Target, a bacterial RelE/ParE family toxin from a type II toxin-antitoxin system: MVFIESSRFSDRRRRYLDDDAFRSLQNLILMHPEQGRLIRGGRGLRKIRFAPSGRGKSGAFRVIYYLAVGESIIYLLDLYSKSDKDDLTPDEIKALAALIKP

Starting binder, a nanobody (VHH): QVQLVESGGGSAQPGGSLRLSCAVSGSVSNFDFMGWFRQAPGKQRELVARIIVRNGRTNYADSVKGRFTISRDNGWNTVYLQSNSLKPEDSAVYYCNVIRINRITLKKDYYWGQGTQVTVSS

Co-folded model of the target and the binder:
């Protein structure tokens, strides 16, 4: 499996996660790639919760990804803080899905 | 500009071997995937073998697992396909391929060689 980051994911990752936290996220997803919840209307997009370092919930994030099993690729599409944003809008979900299946 | 030149195709007997080579040149250094596809007459082009450039891992079509081995040189200037235990079903035009993924759109840009014919006697 290989991770391919969208530019949006990369920009946010560099702001919010150090290298060790990002490595922990990658290991979490690799442990069970199907574990992320399928997003309604997301055409296979998945959402997983990630809390770096195990300290409280103030740093909790949602990671939006797509598991391309036939290609052995995990596309990392978006990252957002749970404290700042509860959920993606239908239009945001549609836009992210269009990156994978236009 | 990316240029791909295949060599090493030809005729083989069933059970024989061929080693395909692909010279890769151009101004682009960030390929995501390198590999080989093949196309038999009347069939769709299909993946044979792929290397993931970032981590060196490989993937194979089920039809070639255990018989074909993809490899590369240290500089990623040449990609090889060692094709052992050849079968008549392996007869096809073999294409070297590199893929770059646009990080904004996530579209795959495919780059192809001109192809090299592999013919295995029936």
């Amino acid at each position: 499996m290989v991770f391919i980051e969208s530019s949006r994911f990369s920009d946010r990752r560099r702001r919010y996660l150090d290298d060790d936290a990002f490595r922990s996220l990658q290991n979490l997803i690799l442990m069970h790639p199907e574990q992320g919840r399928l997003i309604r209307g997301g055409r296979g997009l998945r959402k997983i919760r990630f809390a770096p370092s195990g300290r409280g919930k103030s740093g909790a994030f949602r990671v939006i990804y797509y598991l391309a099993v036939g290609e052995s690729i995990i596309y990392l599409l978006d990252l957002y803080s749970k404290s700042d944003k509860d959920d993606l809008t239908p239009d945001e979900i549609k836009a992210l899905a269009a990156l994978i299946k236009p | 500009q990316v240029q791909l030149v295949e060599s090493g195709g030809g005729s083989a007997q069933p059970g024989g071997s061929l080693r395909l080579s692909c010279a890769v040149s151009g101004s682009v250094s960030n390929f995501d995937f390198m590999g080989w596809f093949r196309q038999a007459p009347g069939k769709q082009r299909e993946l044979v073998a792929r290397i993931i450039v970032r981590n060196g891992r490989t993937n194979y079509a089920d039809s070639v697992k255990g018989r074909f081995t993809i490899s590369r040189d240290n500089g990623w200037n040449t990609v090889y396909l060692q094709s052992n235990s050849l079968k008549p079903e392996d007869s096809a035009v073999y294409y070297c391929n590199v893929i770059r993924i646009n990080r904004i759109t996530l579209k795959k840009d495919y780059y192809w060689g001109q192809g090299t014919q592999v013919t295995v006697s029936s």

The site on the target combines strand residues V2, I4, E5, E71's neighbors S72 and I73, Y75 and L77 with helix residues S7, G70, E71, L99 and I100 and loop residues M1 and S6. Numbering is sequential along each chain, and all mutations are in the nanobody. Every complex here is a computed model, and every binding outcome is a prediction rather than a measurement. Each mutant is built on, and compared with, the best design so far, initially the starting nanobody.

## Mutant 1: N59Y/I101W

In CDR2, N59 has no steady target contact, while I101 in CDR3 packs against the target's I4. What happens when both become aromatic?

Result: The mutant is a far poorer predicted binder and is set aside. It yields no reliable binding pose. Tryptophan may be too bulky beside the target's I4, but the two effects cannot be separated.

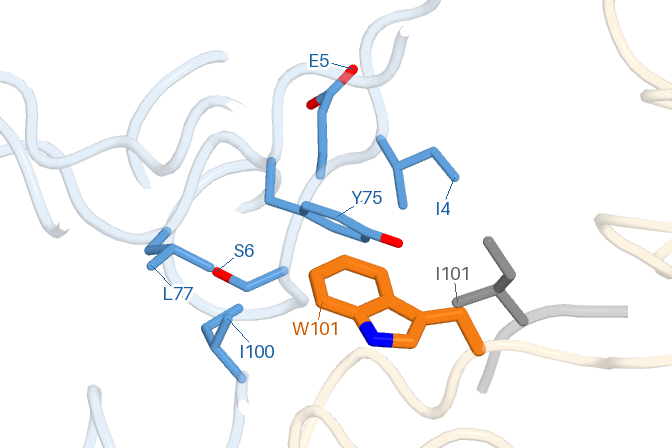
I101W near target I4, Y75 and L77, with the old side chain gray, the new one orange and target residues blue. These views use one predicted model apiece and draw its polar contacts as dashes; the discussion ignores those that don't recur across predictions.

## Mutant 2: I101N

Can asparagine, similar in size but polar, take over I101's contact with the target's I4?

Result: The mutation is predicted to be strongly deleterious, so I101 stays. The nanobody's placement becomes uncertain, probably because an amide is a poor partner for a hydrocarbon side chain.

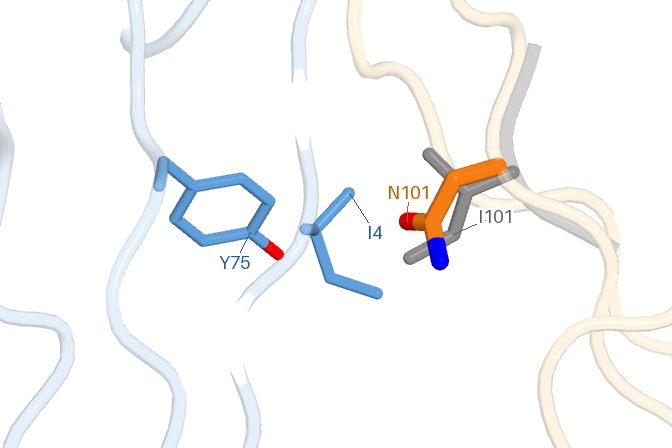
I101N with target I4 and Y75.

## Mutant 3: R57L/T105I

R57 in CDR2 makes no lasting contact, and T105 in CDR3 only grazes the target's L99. How do hydrophobic replacements fare?

Result: The pair is expected to reduce affinity greatly and is dropped. L57 remains out of steady contact, and I105 brushes the target's L99 and K101. These light contacts do not explain the loss.

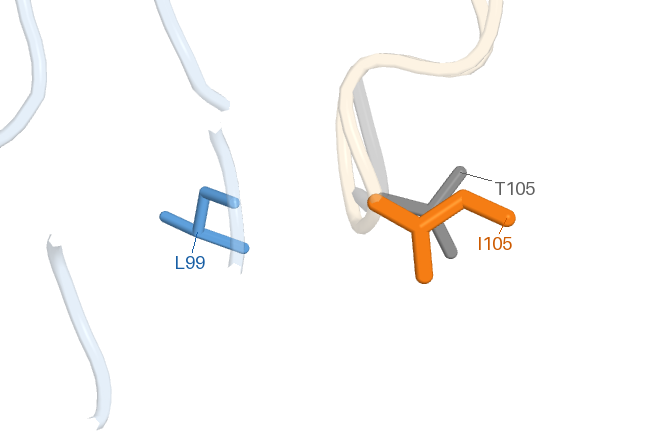
T105I beside target L99.

## Mutant 4: R50I

R50 in CDR2 hydrogen-bonds to the backbone of the target's E71. What does a branched hydrocarbon do here?

Result: Isoleucine is computed to be highly unfavorable, and R50 remains. No dependable pose emerges. The isoleucine side chain cannot donate a hydrogen bond, which plausibly removes an anchor.

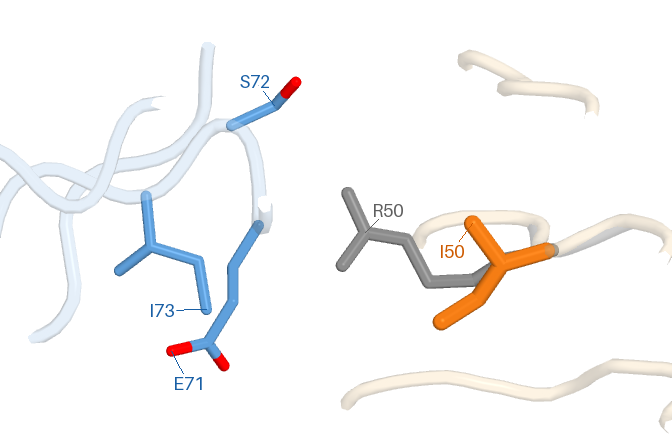
R50I laid onto the earlier design's pose, with target E71, S72 and I73.

## Mutant 5: F33I

F33 in CDR1 rests against the target's V2 and I73. Does a smaller hydrophobic residue suit this patch?

Result: F33I is a much poorer predicted binder and is discarded. The model cannot settle on a pose, suggesting that the patch needs the ring's reach and shape as well as its nonpolar character.

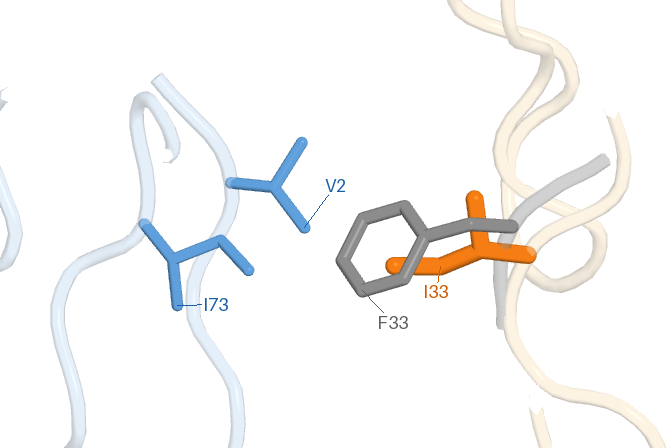
F33I with target V2 and I73.

## Mutant 6: R57Y/K108Q

R57 lacks a steady partner, whereas K108 in CDR3 forms a salt bridge with the target's E71. What follows from neutralizing both?

Result: The combination is predicted to be deleterious and is not kept. Y57 skims the target's M1, and Q108 hydrogen-bonds to its E71 and Y75. Neutral hydrogen bonds may not make up for the charge pair, although R57Y could also contribute.

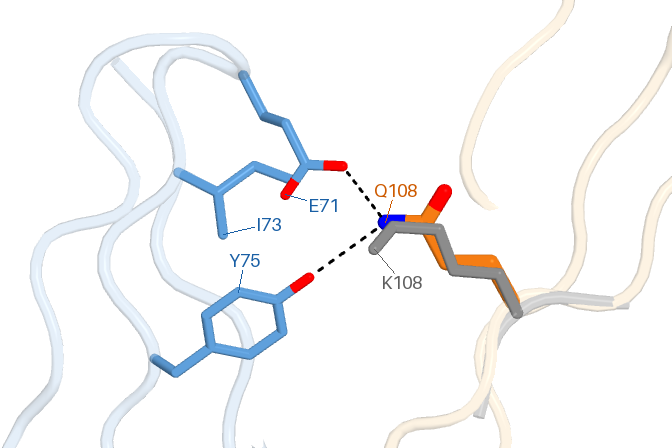
K108Q with target E71, I73 and Y75.

## Mutant 7: R50F

How does an aromatic ring compare with R50 and its hydrogen bond to the target's E71 backbone?

Result: The ring is expected to reduce affinity sharply, so arginine stays. F50 finds no consistent target contact. Bulk alone apparently cannot replace a long hydrogen-bond donor.

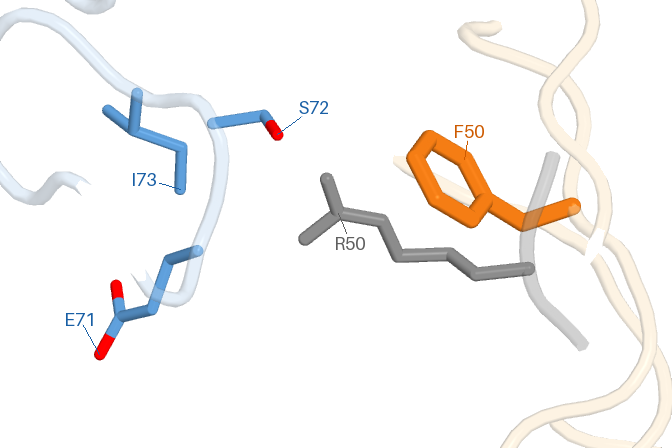
R50F with target E71, S72 and I73.

## Mutant 8: R50Q/I101L

R50 bonds to the target's E71 backbone, and I101 packs against its I4. What if the first becomes a neutral donor and the second an isomer of itself?

Result: Together they are computed to be very unfavorable, and neither is retained. The pose is unresolved. Glutamine's shorter reach, leucine's different branching, or both could be responsible.

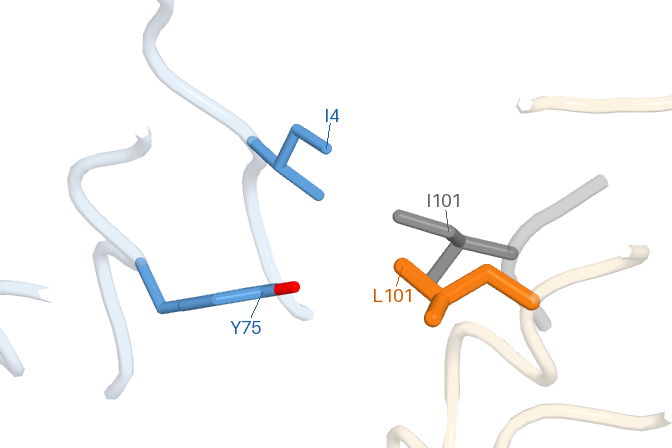
I101L with target I4 and Y75.

## Mutant 9: I52T

I52 in CDR2 packs against the target's V2. What is the effect of a smaller, partly polar residue?

Result: I52T is a better predicted binder and becomes the best design so far. T52 touches the target's V2 only lightly, so added packing does not account for the gain. Perhaps threonine preserves the branched shape while easing crowding.

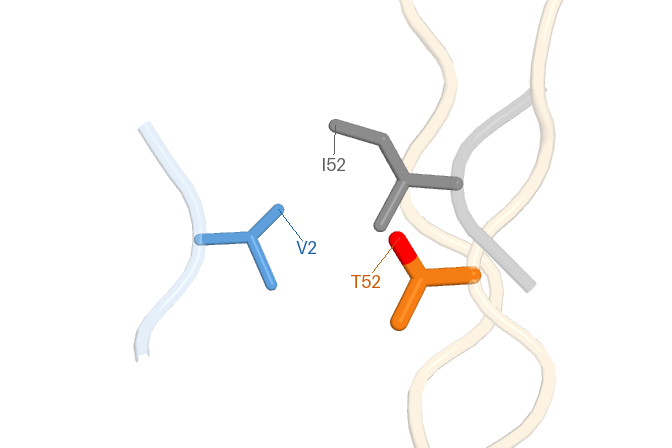
I52T beside target V2.

## Mutant 10: T105Y

T105 makes only glancing contact with the target's L99. How does a large aromatic side chain behave there?

Result: Tyrosine is predicted to be severely deleterious, and T105 is retained. Like I105 earlier, Y105 merely brushes the target's L99 and K101. The contacts offer no explanation, though a larger, more hydrophobic residue might disturb the CDR3 loop.

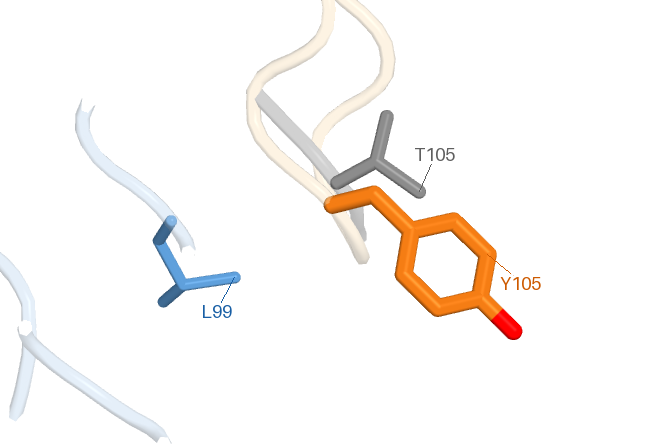
T105Y beside target L99.

## Mutant 11: N55D/N59M

In CDR2 of the best design so far, N55 has no stable contact and N59 grazes the target's V2 and S72. What do an acid and a flexible hydrophobic chain bring?

Result: The pair is expected to enhance affinity, and both join I52T in the best design so far. D55 still has no steady partner, while M59 packs against the target's E71, possibly along its nonpolar stem. That contact may help, but neither mutation is tested alone.

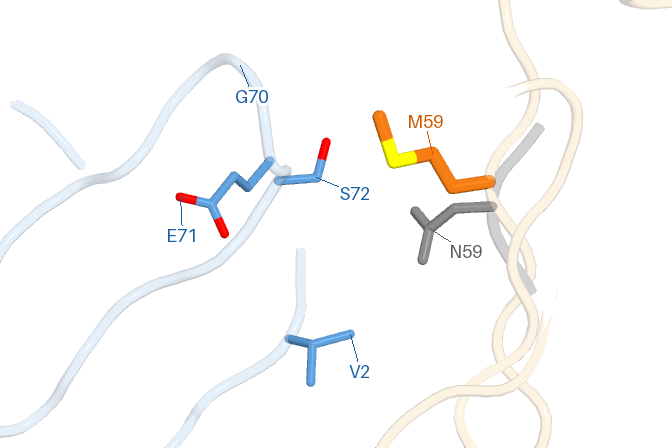
N59M with target V2, G70, E71 and S72.

## Mutant 12: I99M

The nanobody's I99, in CDR3, has no persistent contact with the target. Does an unbranched replacement matter?

Result: I99M is computed to be favorable and is added to the best design so far. M99 makes no steady contact either, and a hydrogen bond from K108 to the target's Y75 disappears. The contacts leave the gain unexplained, so an indirect effect on the loop is only a guess.

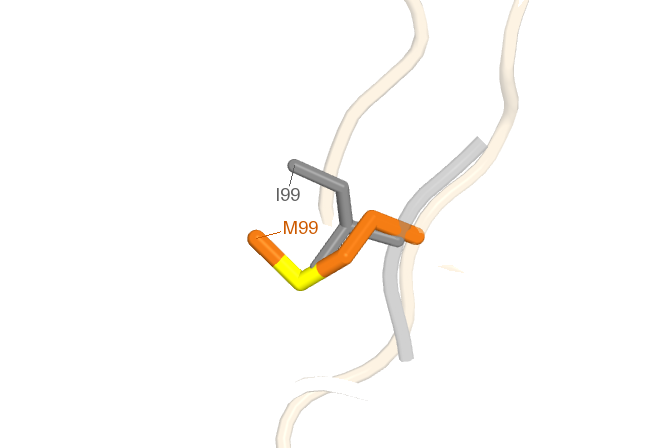
I99M, with no target residue close enough to be drawn.

## Mutant 13: I101Y/R103N

I101 packs against the target's I4. R103, also in CDR3, lies against the target's I4 and S7 and makes a backbone-to-backbone hydrogen bond with S7. How do tyrosine and asparagine fit?

Result: This mutant is a far poorer predicted binder and is left behind. No trustworthy pose is found. Tyrosine may crowd the target's I4, or asparagine may be too short to cover it.

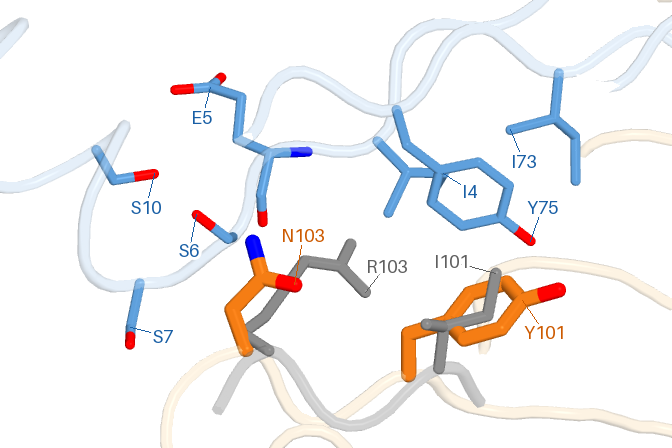
I101Y/R103N laid onto the earlier design's pose, with target residues including I4, S7 and Y75.

## Mutant 14: F33N

What happens when a small amide replaces F33 against the target's V2 and I73?

Result: The change is predicted to be strongly deleterious, so F33 stays. N33 holds no steady contact, and both R50's hydrogen bond and M59's packing at the target's E71 are lost. The ring seems to help position its CDR2 neighbors.

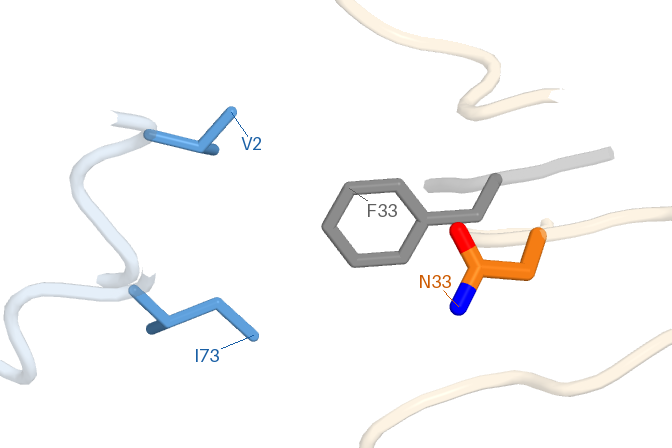
F33N with target V2 and I73.

## Mutant 15: M59N/I101L

M59 packs against the target's E71, and I101 against its I4. What comes of restoring asparagine at 59 while placing leucine at 101?

Result: These mutations are expected to reduce affinity substantially and are dropped. The binding mode is again uncertain. Earlier designs hold a pose with N59, which casts suspicion on leucine, although I101L is never tested by itself.

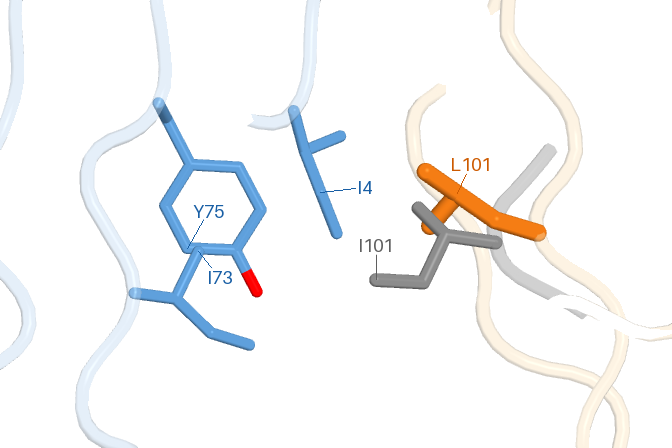
I101L with target I4, I73 and Y75.

## Mutant 16: R50S

Can a small hydroxyl take on R50's hydrogen bond to the target's E71 backbone?

Result: Serine is computed to be highly unfavorable, and R50 is kept. S50 has no lasting contact, the pose shifts, and packing is lost between M59 and the target's E71 and between R103 and its I4. Serine is probably too short to anchor the nanobody.

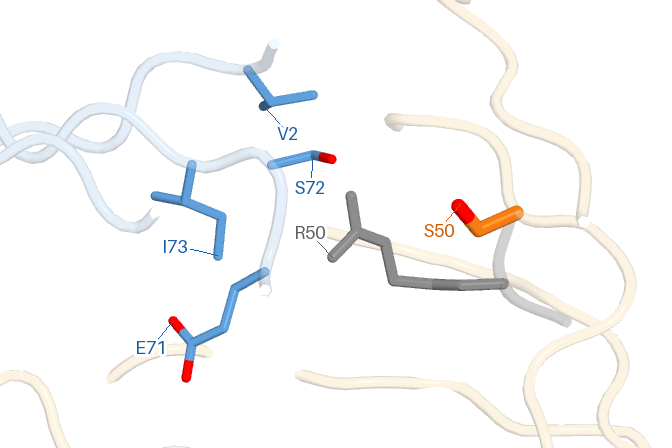
R50S with target V2, E71, S72 and I73.

## Mutant 17: F33Y

F33 packs against the target's V2 and I73. What difference does one added hydroxyl make?

Result: F33Y is a much poorer predicted binder and is not adopted. Y33 still meets the target's I73 but no longer packs on V2, while M59 loses its packing on the target's E71 and R103 on its S7. The hydroxyl may displace the ring from a snug nonpolar fit.

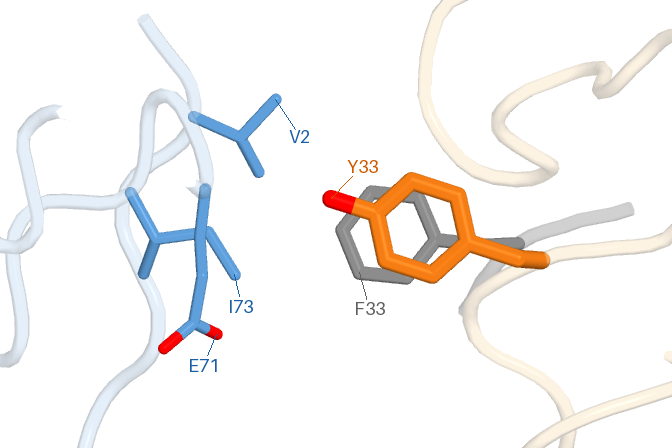
F33Y with target V2, E71 and I73.

## Mutant 18: R103F/L106M

R103 packs against the target's I4 and S7, sharing a backbone hydrogen bond with S7. L106 in CDR3 rests on the target's S6 and L99. How do phenylalanine and methionine compare?

Result: The pair is predicted to be severely deleterious and is set aside. No convincing pose forms. A rigid ring may not lie where arginine's flexible chain does, or methionine may fit less well than leucine.

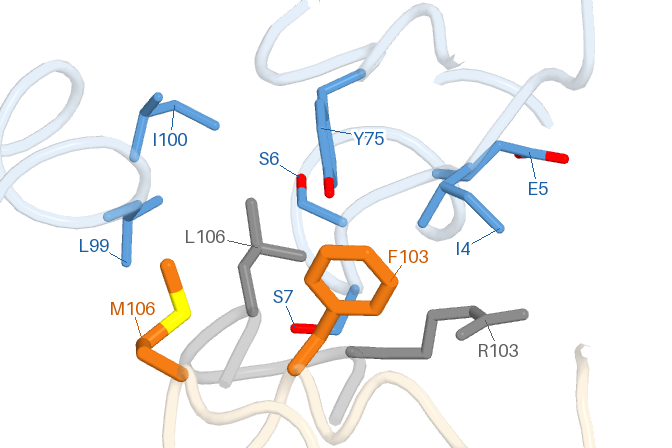
R103F/L106M laid onto the earlier design's pose, with target residues including I4, S6, S7 and L99.

## What the target favors

The best design overall carries I52T/N55D/N59M/I99M. It is a far better predicted binder than the start, with a confidently modeled interface.

Final sequence: QVQLVESGGGSAQPGGSLRLSCAVSGSVSNFDFMGWFRQAPGKQRELVARITVRDGRTMYADSVKGRFTISRDNGWNTVYLQSNSLKPEDSAVYYCNVMRINRITLKKDYYWGQGTQVTVSS

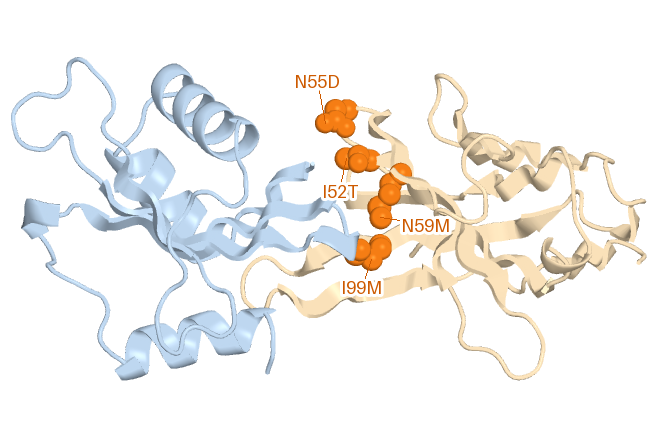
The final complex, with the target pale blue, the binder pale orange and side chains that differ from the start as orange spheres.

The predictions favor closely fitted nonpolar side chains over the target's strands: phenylalanine at binder position 33 against V2 and I73, and isoleucine at 101 against I4. At the target's E71, they favor a long donor, R50, reaching the backbone, with a positive K108 pairing with the side chain. R103 covers the target's I4 and S7, and L106 meets its S6 and L99. Support for K108, R103 and L106 is less direct, since each is changed only alongside another position.

The predicted gains come from around these anchors: the smaller T52, which packs on the target's V2 in the final model; M59 against its E71, introduced together with D55; and the binder's M99, which has no steady contact. The predictions argue against replacing R50, shrinking F33 or giving it a hydroxyl, making position 101 polar or, less certainly, reshaping it, and enlarging T105.